Scientist: What is the target?

Colleague: A helix-turn-helix domain-containing protein from Actinomycetes, possibly just one domain of it.

Scientist: The target sequence is: MKNIGKSRDQLMSELRNAYERGASIRSLVASTGHSYGSIHSLLREAGVTMRSRGGPNHRGRRTA

The starting antibody Fv is: VH: EVQLVQSGAEVKKPGDSLKISCKGSGYTSTLYSIGWVRQKPGKGLEWMGIIWHATSKTRYSPSSLGQVSISVDKSISTAYLQWSSLKASDTAMYYCARLDLPVGPGSSGSYRIYWGQGTLVTVSS VL: QSVLTQPPSVSAAPGQKVTISCSGSNSNIGDEHVSWYQQLPETAPKLLIYENNKRASGIPDRFSGSKSGTSATLGITGLQTGDEADYYCGTLDDSTYLWVFGTGTKVTVL

A model of the two together, with the target as the first chain:
Amino acid sequence: MKNIGKSRDQLMSELRNAYERGASIRSLVASTGHSYGSIHSLLREAGVTMRSRGGPNHRGRRTA
Amino acid sequence: EVQLVQSGAEVKKPGDSLKISCKGSGYTSTLYSIGWVRQKPGKGLEWMGIIWHATSKTRYSPSSLGQVSISVDKSISTAYLQWSSLKASDTAMYYCARLDLPVGPGSSGSYRIYWGQGTLVTVSS
Amino acid sequence: QSVLTQPPSVSAAPGQKVTISCSGSNSNIGDEHVSWYQQLPETAPKLLIYENNKRASGIPDRFSGSKSGTSATLGITGLQTGDEADYYCGTLDDSTYLWVFGTGTKVTVL
């Protein structure tokens, strides 16, 4: 089995890059087979500022 | 460019086992899945099942569950579809397909399917 | 498994236009982008349209795609005998996170 730590780092980097390029969490679920909650958690762990669902977005909130 | 190359055509008898392959190249991402699609003579395309690269999870259509096995060998970028005991009704063209998430603005939720060339399986007594 | 519904066949004379509908639901066509595939006889399917209305490389502009609500449409103008093929729509279903195909439409050039 591949080193899980290295595979996880690659996954988080790819998720972050895709999300920042406009991919939805739902599309990341479909592309990986992870649950919605797992993708959300992985993106936060990768340092991503999550796009707000129902509130106004602020420019500073989208950069970290 | 993503390319999927499948193993060659097979002529088999009922009860035979079979494992066909789908080797991928041109990948730079792990955000994809490999599906197997059956097309019986004169019929449409039918998903049999899917394996997600990132999690190695599988999911099968109801008609395929318990009938076939989908696996992947990540070290050689190759997916497999396997029967333990073929039936004459398994005669079909089998395609592997990569479900890829194109990245970038305006592409969210947009998927493309890249197709292998197909493997014809003929099962007859 | 979910499927997207297409007419079994459409036909028209050379030079004419055909349209192929693809009916789905809010969880697939309604929420997700649609792609279209051409399958010429005895060949693998080939991408025609992605992201609802974008043509794949090398696809002439007489092929077009659109979607409205839970339905998508492939249009073929200037119909040619080489367009005789089966056409499939496809999209993600975001309630199951699985890809779904349309039932397929055979185009016949009269």
């Amino acid at each position: 089995m591949k080193n899980i730590g290295k595979s996880r780092d690659q996954l988080m980097s790819e998720l972050r890059n895709a999300y920042e390029r406009g991919a939805s969490i739902r599309s990341l679920v479909a592309s990986t087979g992870h649950s919605y909650g797992s993708i959300h958690s992985l993106l936060r762990e990768a340092g991503v500022t999550m796009r707000s669902r129902g509130g106004p977005n602020h420019r500073g909130r989208r950069t970290a | 460019e993503v390319q999927l190359v499948q193993s060659g055509a097979e002529v088999k008898k009922p009860g035979d086992s079979l494992k066909i392959s789908c080797k991928g190249s041109g990948y730079t991402s792990t955000l994809y899945s490999i599906g197997w699609v059956r097309q019986k003579p004169g019929k449409g395309l039918e998903w049999m099942g899917i394996i997600w690269h990132a999690t190695s999870k599988t999911r099968y259509s109801p008609s395929s569950l318990g009938q076939v096995s989908i696996s992947v060998d990540k070290s050689i970028s190759t997916a497999y579809l396997q029967w333990s005991s073929l039936k004459a009704s398994d005669t079909a063209m089998y395609y592997c397909a990569r479900l890829d998430l194109p990245v970038g603005p305006g592409s969210s939720g947009s998927y493309r399917i890249y197709w292998g060339q197909g493997t014809l399986v003929t099962v007859s007594s | 498994q979910s499927v997207l519904t297409q007419p079994p066949s459409v036909s028209a004379a050379p030079g004419q236009k055909v349209t192929i509908s693809c009916s789905g639901s809010n969880s697939n066509i309604g929420d997700e982008h649609v792609s279209w595939y051409q399958q010429l006889p005895e060949t693998a399917p080939k991408l025609l349209i992605y992201e609802n209305n974008k043509r794949a490389s090398g696809i002439p502009d007489r092929f077009s795609g659109s979607k409205s609500g839970t339905s998508a449409t492939l249009g073929i103008t200037g119909l040619q005998t080489g367009d005789e093929a089966d056409y499939y729509c496809g999209t993600l279903d975001d309630s199951t996170y699985l890809w779904v195909f349309g039932t397929g439409t055979k185009v016949t050039v009269l």

Where does it sit?

Colleague: On the target's helical residues E14 and R26 to T32, and the loops beside them. HC and LC mark the antibody's heavy and light chains, each numbered sequentially. Every structure and outcome here is computed, with no experimental confirmation.

Scientist: In CDR-H1, HC S29 hydrogen-bonds to target E14. Would HC S29Y be preferred over the parent, our best design so far?

Colleague: No, the parent is predicted to bind better. The candidate has no reliable pose. Tyrosine keeps a hydroxyl, but probably holds it too far out for that bond.

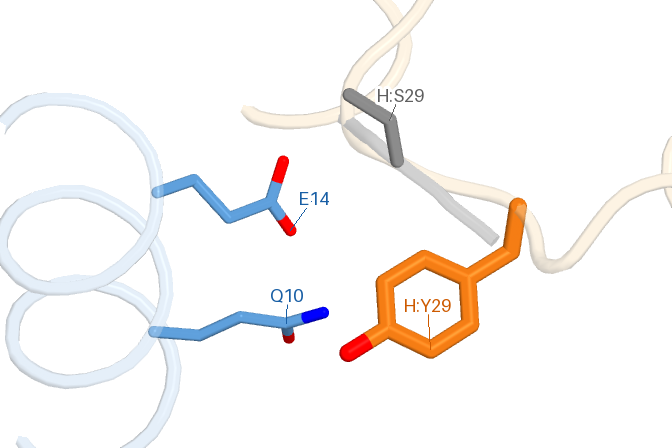
HC S29Y overlaid on the parent's pose near target Q10 and E14, with the old side chain gray, the new one orange and target residues blue. Each close-up shows one of several predicted models, with close polar atoms joined by dashes; some don't hold up in repeat predictions, and the text doesn't count them.

Scientist: HC K57, in CDR-H2, hydrogen-bonds to the backbone of target G33. Does HC K57Y send binding up, down or leave it flat?

Colleague: Down, in the prediction, with no dependable placement. A flexible lysine can presumably reach that backbone carbonyl where a stiff ring cannot.

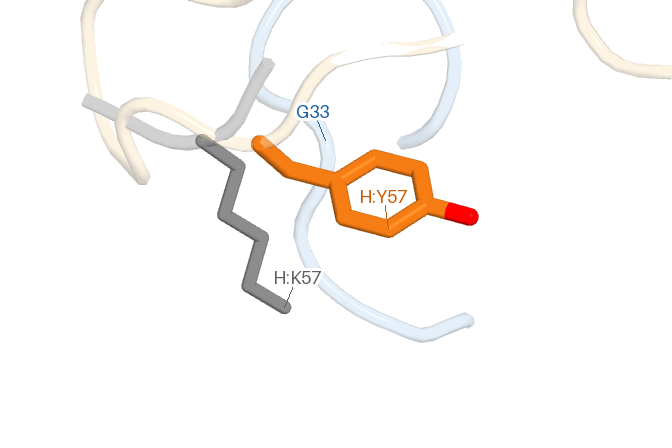
HC K57Y beside target G33.

Scientist: HC L31, in CDR-H1, rests against target E14. Is HC L31F enhancing, neutral or detrimental?

Colleague: Detrimental to predicted affinity. The pose becomes uncertain, perhaps because the ring crowds the target helix.

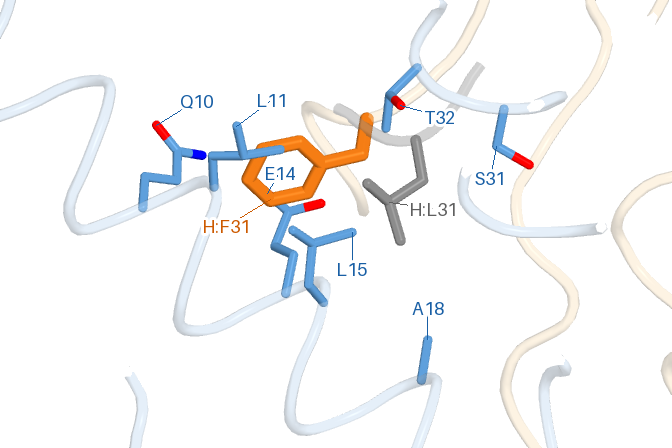
HC L31F overlaid on the parent's pose, with target residues including L11, E14 and L15.

Scientist: HC P102, in CDR-H3, has no consistent contact with the target. Would HC P102R help or hurt?

Colleague: It is predicted to help, and this candidate becomes the parent. The arginine has no consistent contact either, so the contacts don't explain the gain. Removing proline might free the loop's backbone.

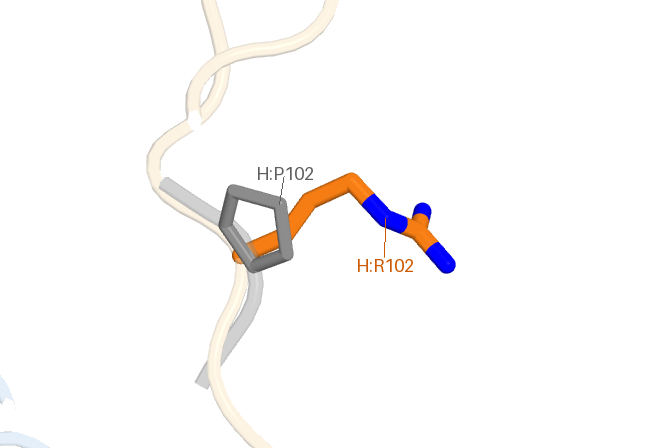
HC P102R, with no target residue close enough to show.

Scientist: Next door, HC L101 lies against target S31. Would HC L101Y beat the parent?

Colleague: No, modelled binding is weaker, and no clear pose emerges. Tyrosine may be too bulky so close to the helix.

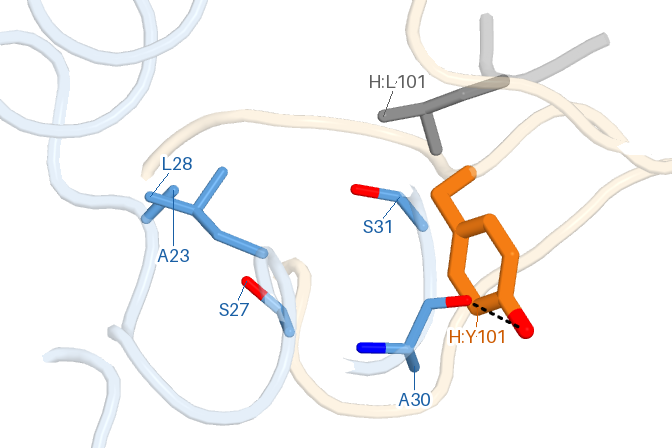
HC L101Y near target A23, S27, L28, A30 and S31.

Scientist: Back to HC S29 and its hydrogen bond to target E14. Up, down or flat for HC S29I?

Colleague: Predicted binding goes sharply down, with no trustworthy pose. Isoleucine cannot donate a side-chain hydrogen bond, and would put a greasy group beside a carboxylate.

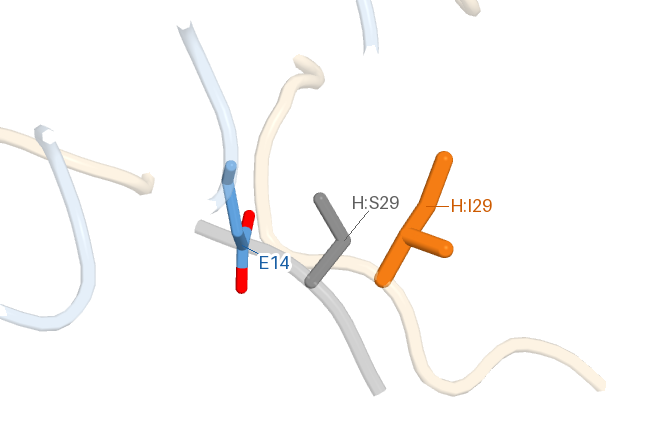
HC S29I beside target E14.

Scientist: LC Y97, in CDR-L3, covers target V29 and A30. How would you classify LC Y97F?

Colleague: Neutral in the prediction, so the parent stays. Phenylalanine keeps both contacts and adds target R26. Elsewhere, LC D31 touches target R59 and LC D94 forms a salt bridge with it, without net benefit. The ring appears to matter more than its hydroxyl.

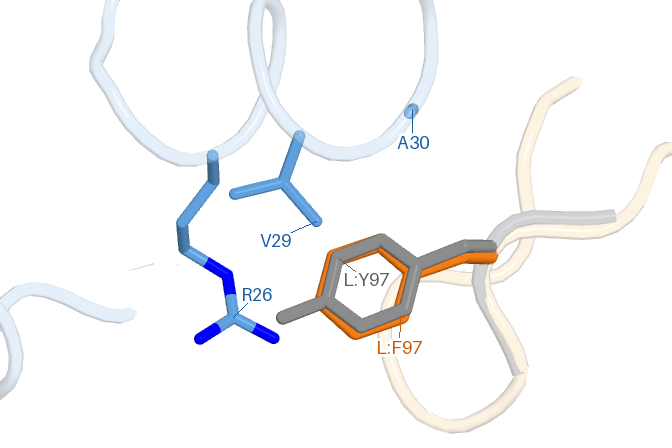
LC Y97F near target R26, V29 and A30, with the parent overlaid on the new pose.

Scientist: In the current parent, HC L31 touches target L15 as well as E14. Does HC L31Y help or hurt?

Colleague: It is predicted to hurt badly, and the antibody has no settled position. As with phenylalanine, a ring seems to fit poorly where leucine sits.

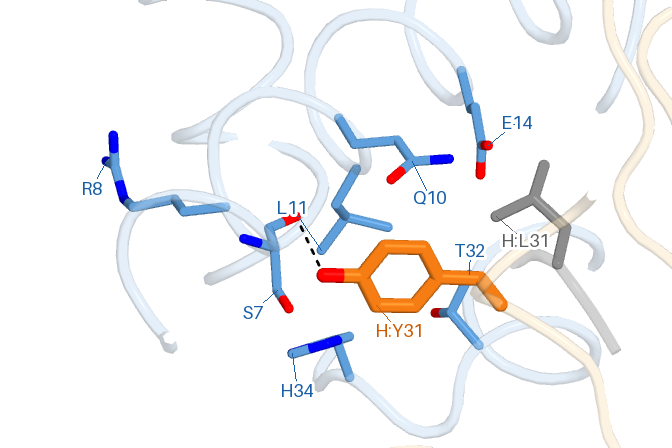
HC L31Y among target residues including Q10, L11, E14 and T32.

Scientist: And HC L31F, now on top of HC P102R, replacing the same leucine against target E14 and L15? Is it preferred?

Colleague: No, this parent is expected to bind far better. The pose is again unreliable. Since both aromatics lose, size or shape is a likelier cause than tyrosine's hydroxyl.

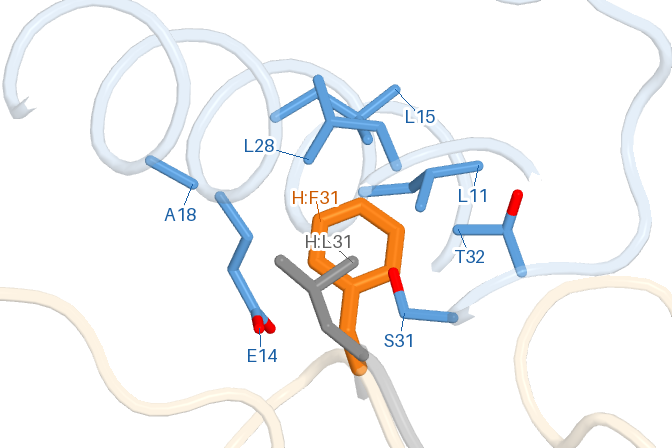
HC L31F overlaid on the parent's pose, with target residues including E14, L15, A18 and L28.

Scientist: HC Y32, in CDR-H1, makes a backbone-to-backbone hydrogen bond with target S31. Which way does HC Y32L move binding?

Colleague: Steeply down, by prediction, with no convincing pose. Leucine has the same backbone groups, so that contact alone doesn't explain it. The ring may support the loop's shape.

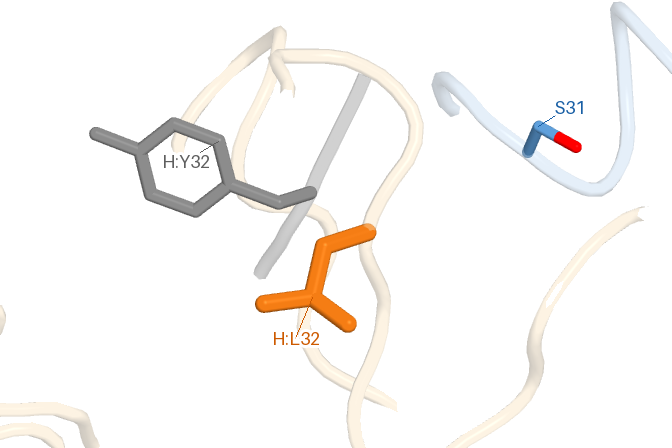
HC Y32L beside target S31.

Scientist: HC S29A removes just the hydroxyl that bonds to target E14. Enhancing, neutral or detrimental?

Colleague: Strongly detrimental to computed affinity, and the pose is uncertain. Alanine adds no bulk, so crowding cannot explain every loss here. All three replacements point to a need for a short side chain that can hydrogen-bond.

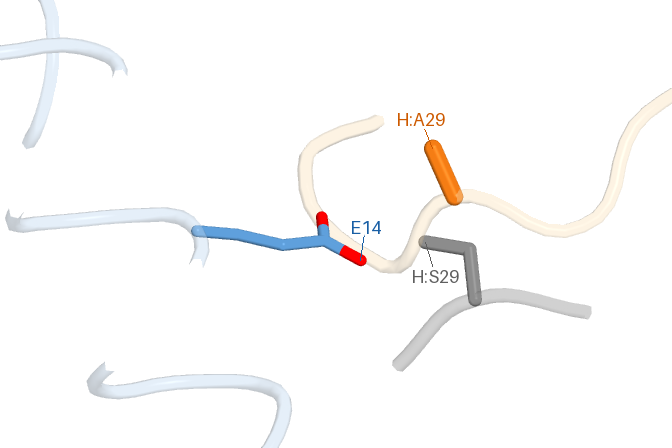
HC S29A beside target E14.

Scientist: HC Y111, in CDR-H3, leans on target S27 and A30 and hydrogen-bonds to the S27 backbone. Would HC Y111F help or hurt?

Colleague: Help, according to the prediction, and it is carried forward. The hydrogen bond goes, but the ring keeps both packing contacts and adds target S31. LC H33 also meets target R62. Without its hydroxyl, the ring may settle more comfortably on the helix.

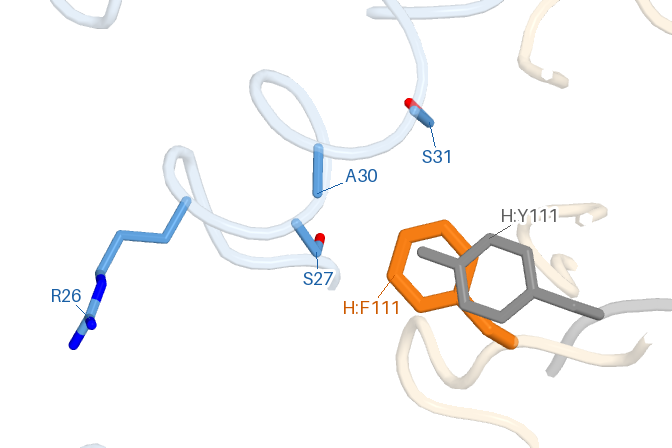
HC Y111F near target R26, S27, A30 and S31.

Scientist: HC S108, also in CDR-H3, touches target R62 in this parent. Would HC S108G be preferred?

Colleague: Yes, it is predicted to bind better and becomes the parent. The glycine backbone hydrogen-bonds to target S24, including its backbone, and HC V103 now touches target A23. HC F111 loses its contact with target S27, and LC H33 its contact with R62. Glycine's small size and flexibility probably let the two loops approach closely.

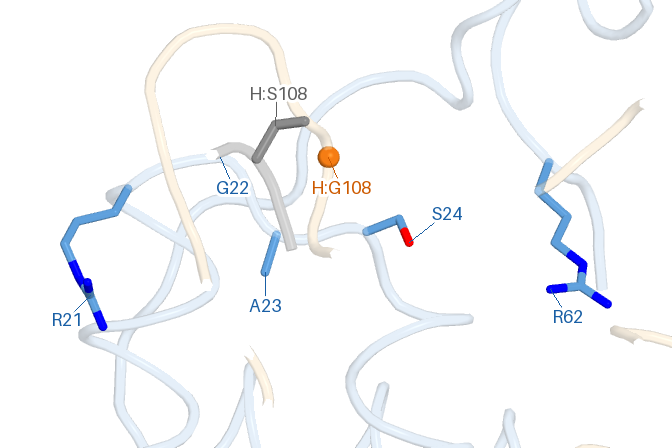
HC S108G with target R21, G22, A23, S24 and R62.

Scientist: LC L92, in CDR-L3, sits against target A30. Up, down or flat for LC L92Y?

Colleague: Modelled binding goes down. Tyrosine still touches A30, but LC Y97 comes away from target V29 and A30, and HC K57 loses its bond to target G33. The larger side chain seems to disturb the surrounding fit.

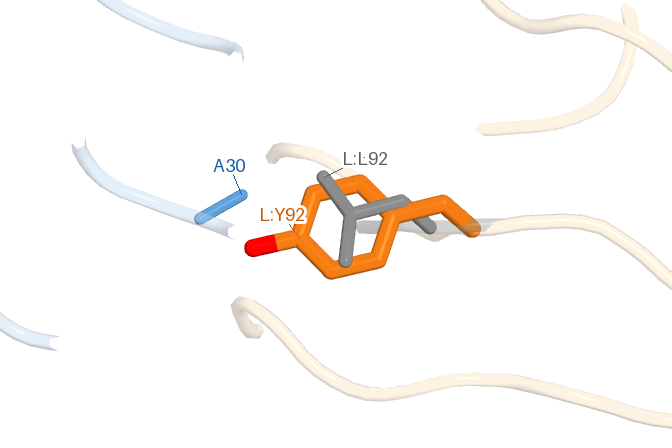
LC L92Y beside target A30.

Scientist: Returning to HC Y32 and its backbone bond with target S31, how would you classify HC Y32F?

Colleague: Neutral for predicted affinity, so the parent is unchanged. The backbone bond survives. HC F111 regains target S27, while HC G108 loses one of its bonds to target S24. Set beside the leucine result, this suggests that the ring matters and the hydroxyl is dispensable.

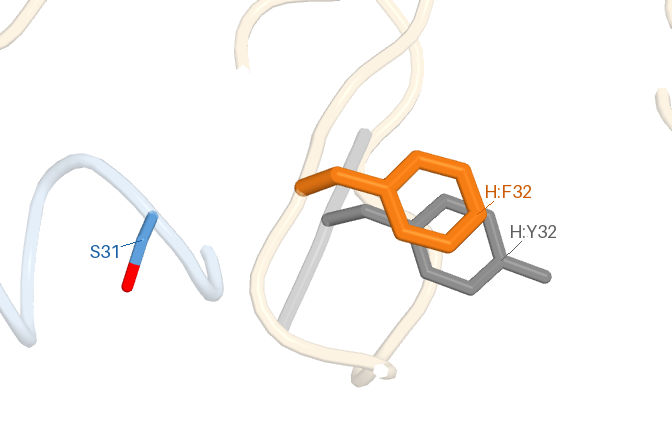
HC Y32F beside target S31.

Scientist: Which design comes out best overall?

Colleague: The one with HC P102R+S108G+Y111F. It is predicted to bind far better than the start, with moderate confidence in the modelled interface.

Its sequence is: VH: EVQLVQSGAEVKKPGDSLKISCKGSGYTSTLYSIGWVRQKPGKGLEWMGIIWHATSKTRYSPSSLGQVSISVDKSISTAYLQWSSLKASDTAMYYCARLDLRVGPGSGGSFRIYWGQGTLVTVSS VL: QSVLTQPPSVSAAPGQKVTISCSGSNSNIGDEHVSWYQQLPETAPKLLIYENNKRASGIPDRFSGSKSGTSATLGITGLQTGDEADYYCGTLDDSTYLWVFGTGTKVTVL

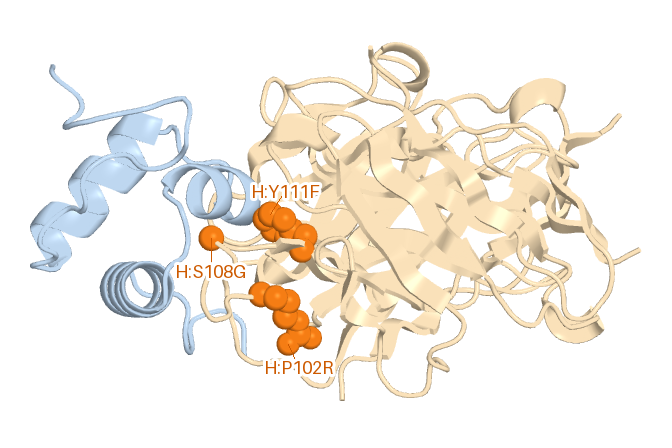
The final complex, with the target pale blue, the antibody pale orange and side chains that differ from the start as orange spheres.

Scientist: So what does this target want from a binder?

Colleague: Around target E14, the predictions favor a small hydrogen-bonding serine at HC 29 and leucine at HC 31, with HC T30 also bonding to the glutamate. They favor an aromatic ring at HC 32, whose backbone pairs with target S31. HC W52, T55 and K57 bond to the target backbone at A30, T32 and G33, and LC D31 and D94 form salt bridges with target R26, though among these only HC K57 is probed by a mutation.

Against target V29, A30 and S31, the predictions favor hydrophobic packing: phenylalanine at HC 111, either tyrosine or phenylalanine at LC 97, and leucines at HC 101 and LC 92. In CDR-H3 they also favor glycine at HC 108, for backbone bonding to target S24, and arginine over proline at HC 102, for reasons that remain unclear. They argue against losing the serine at HC 29 or the ring at HC 32, and against putting aromatic bulk at HC 31, HC 57, HC 101 or LC 92.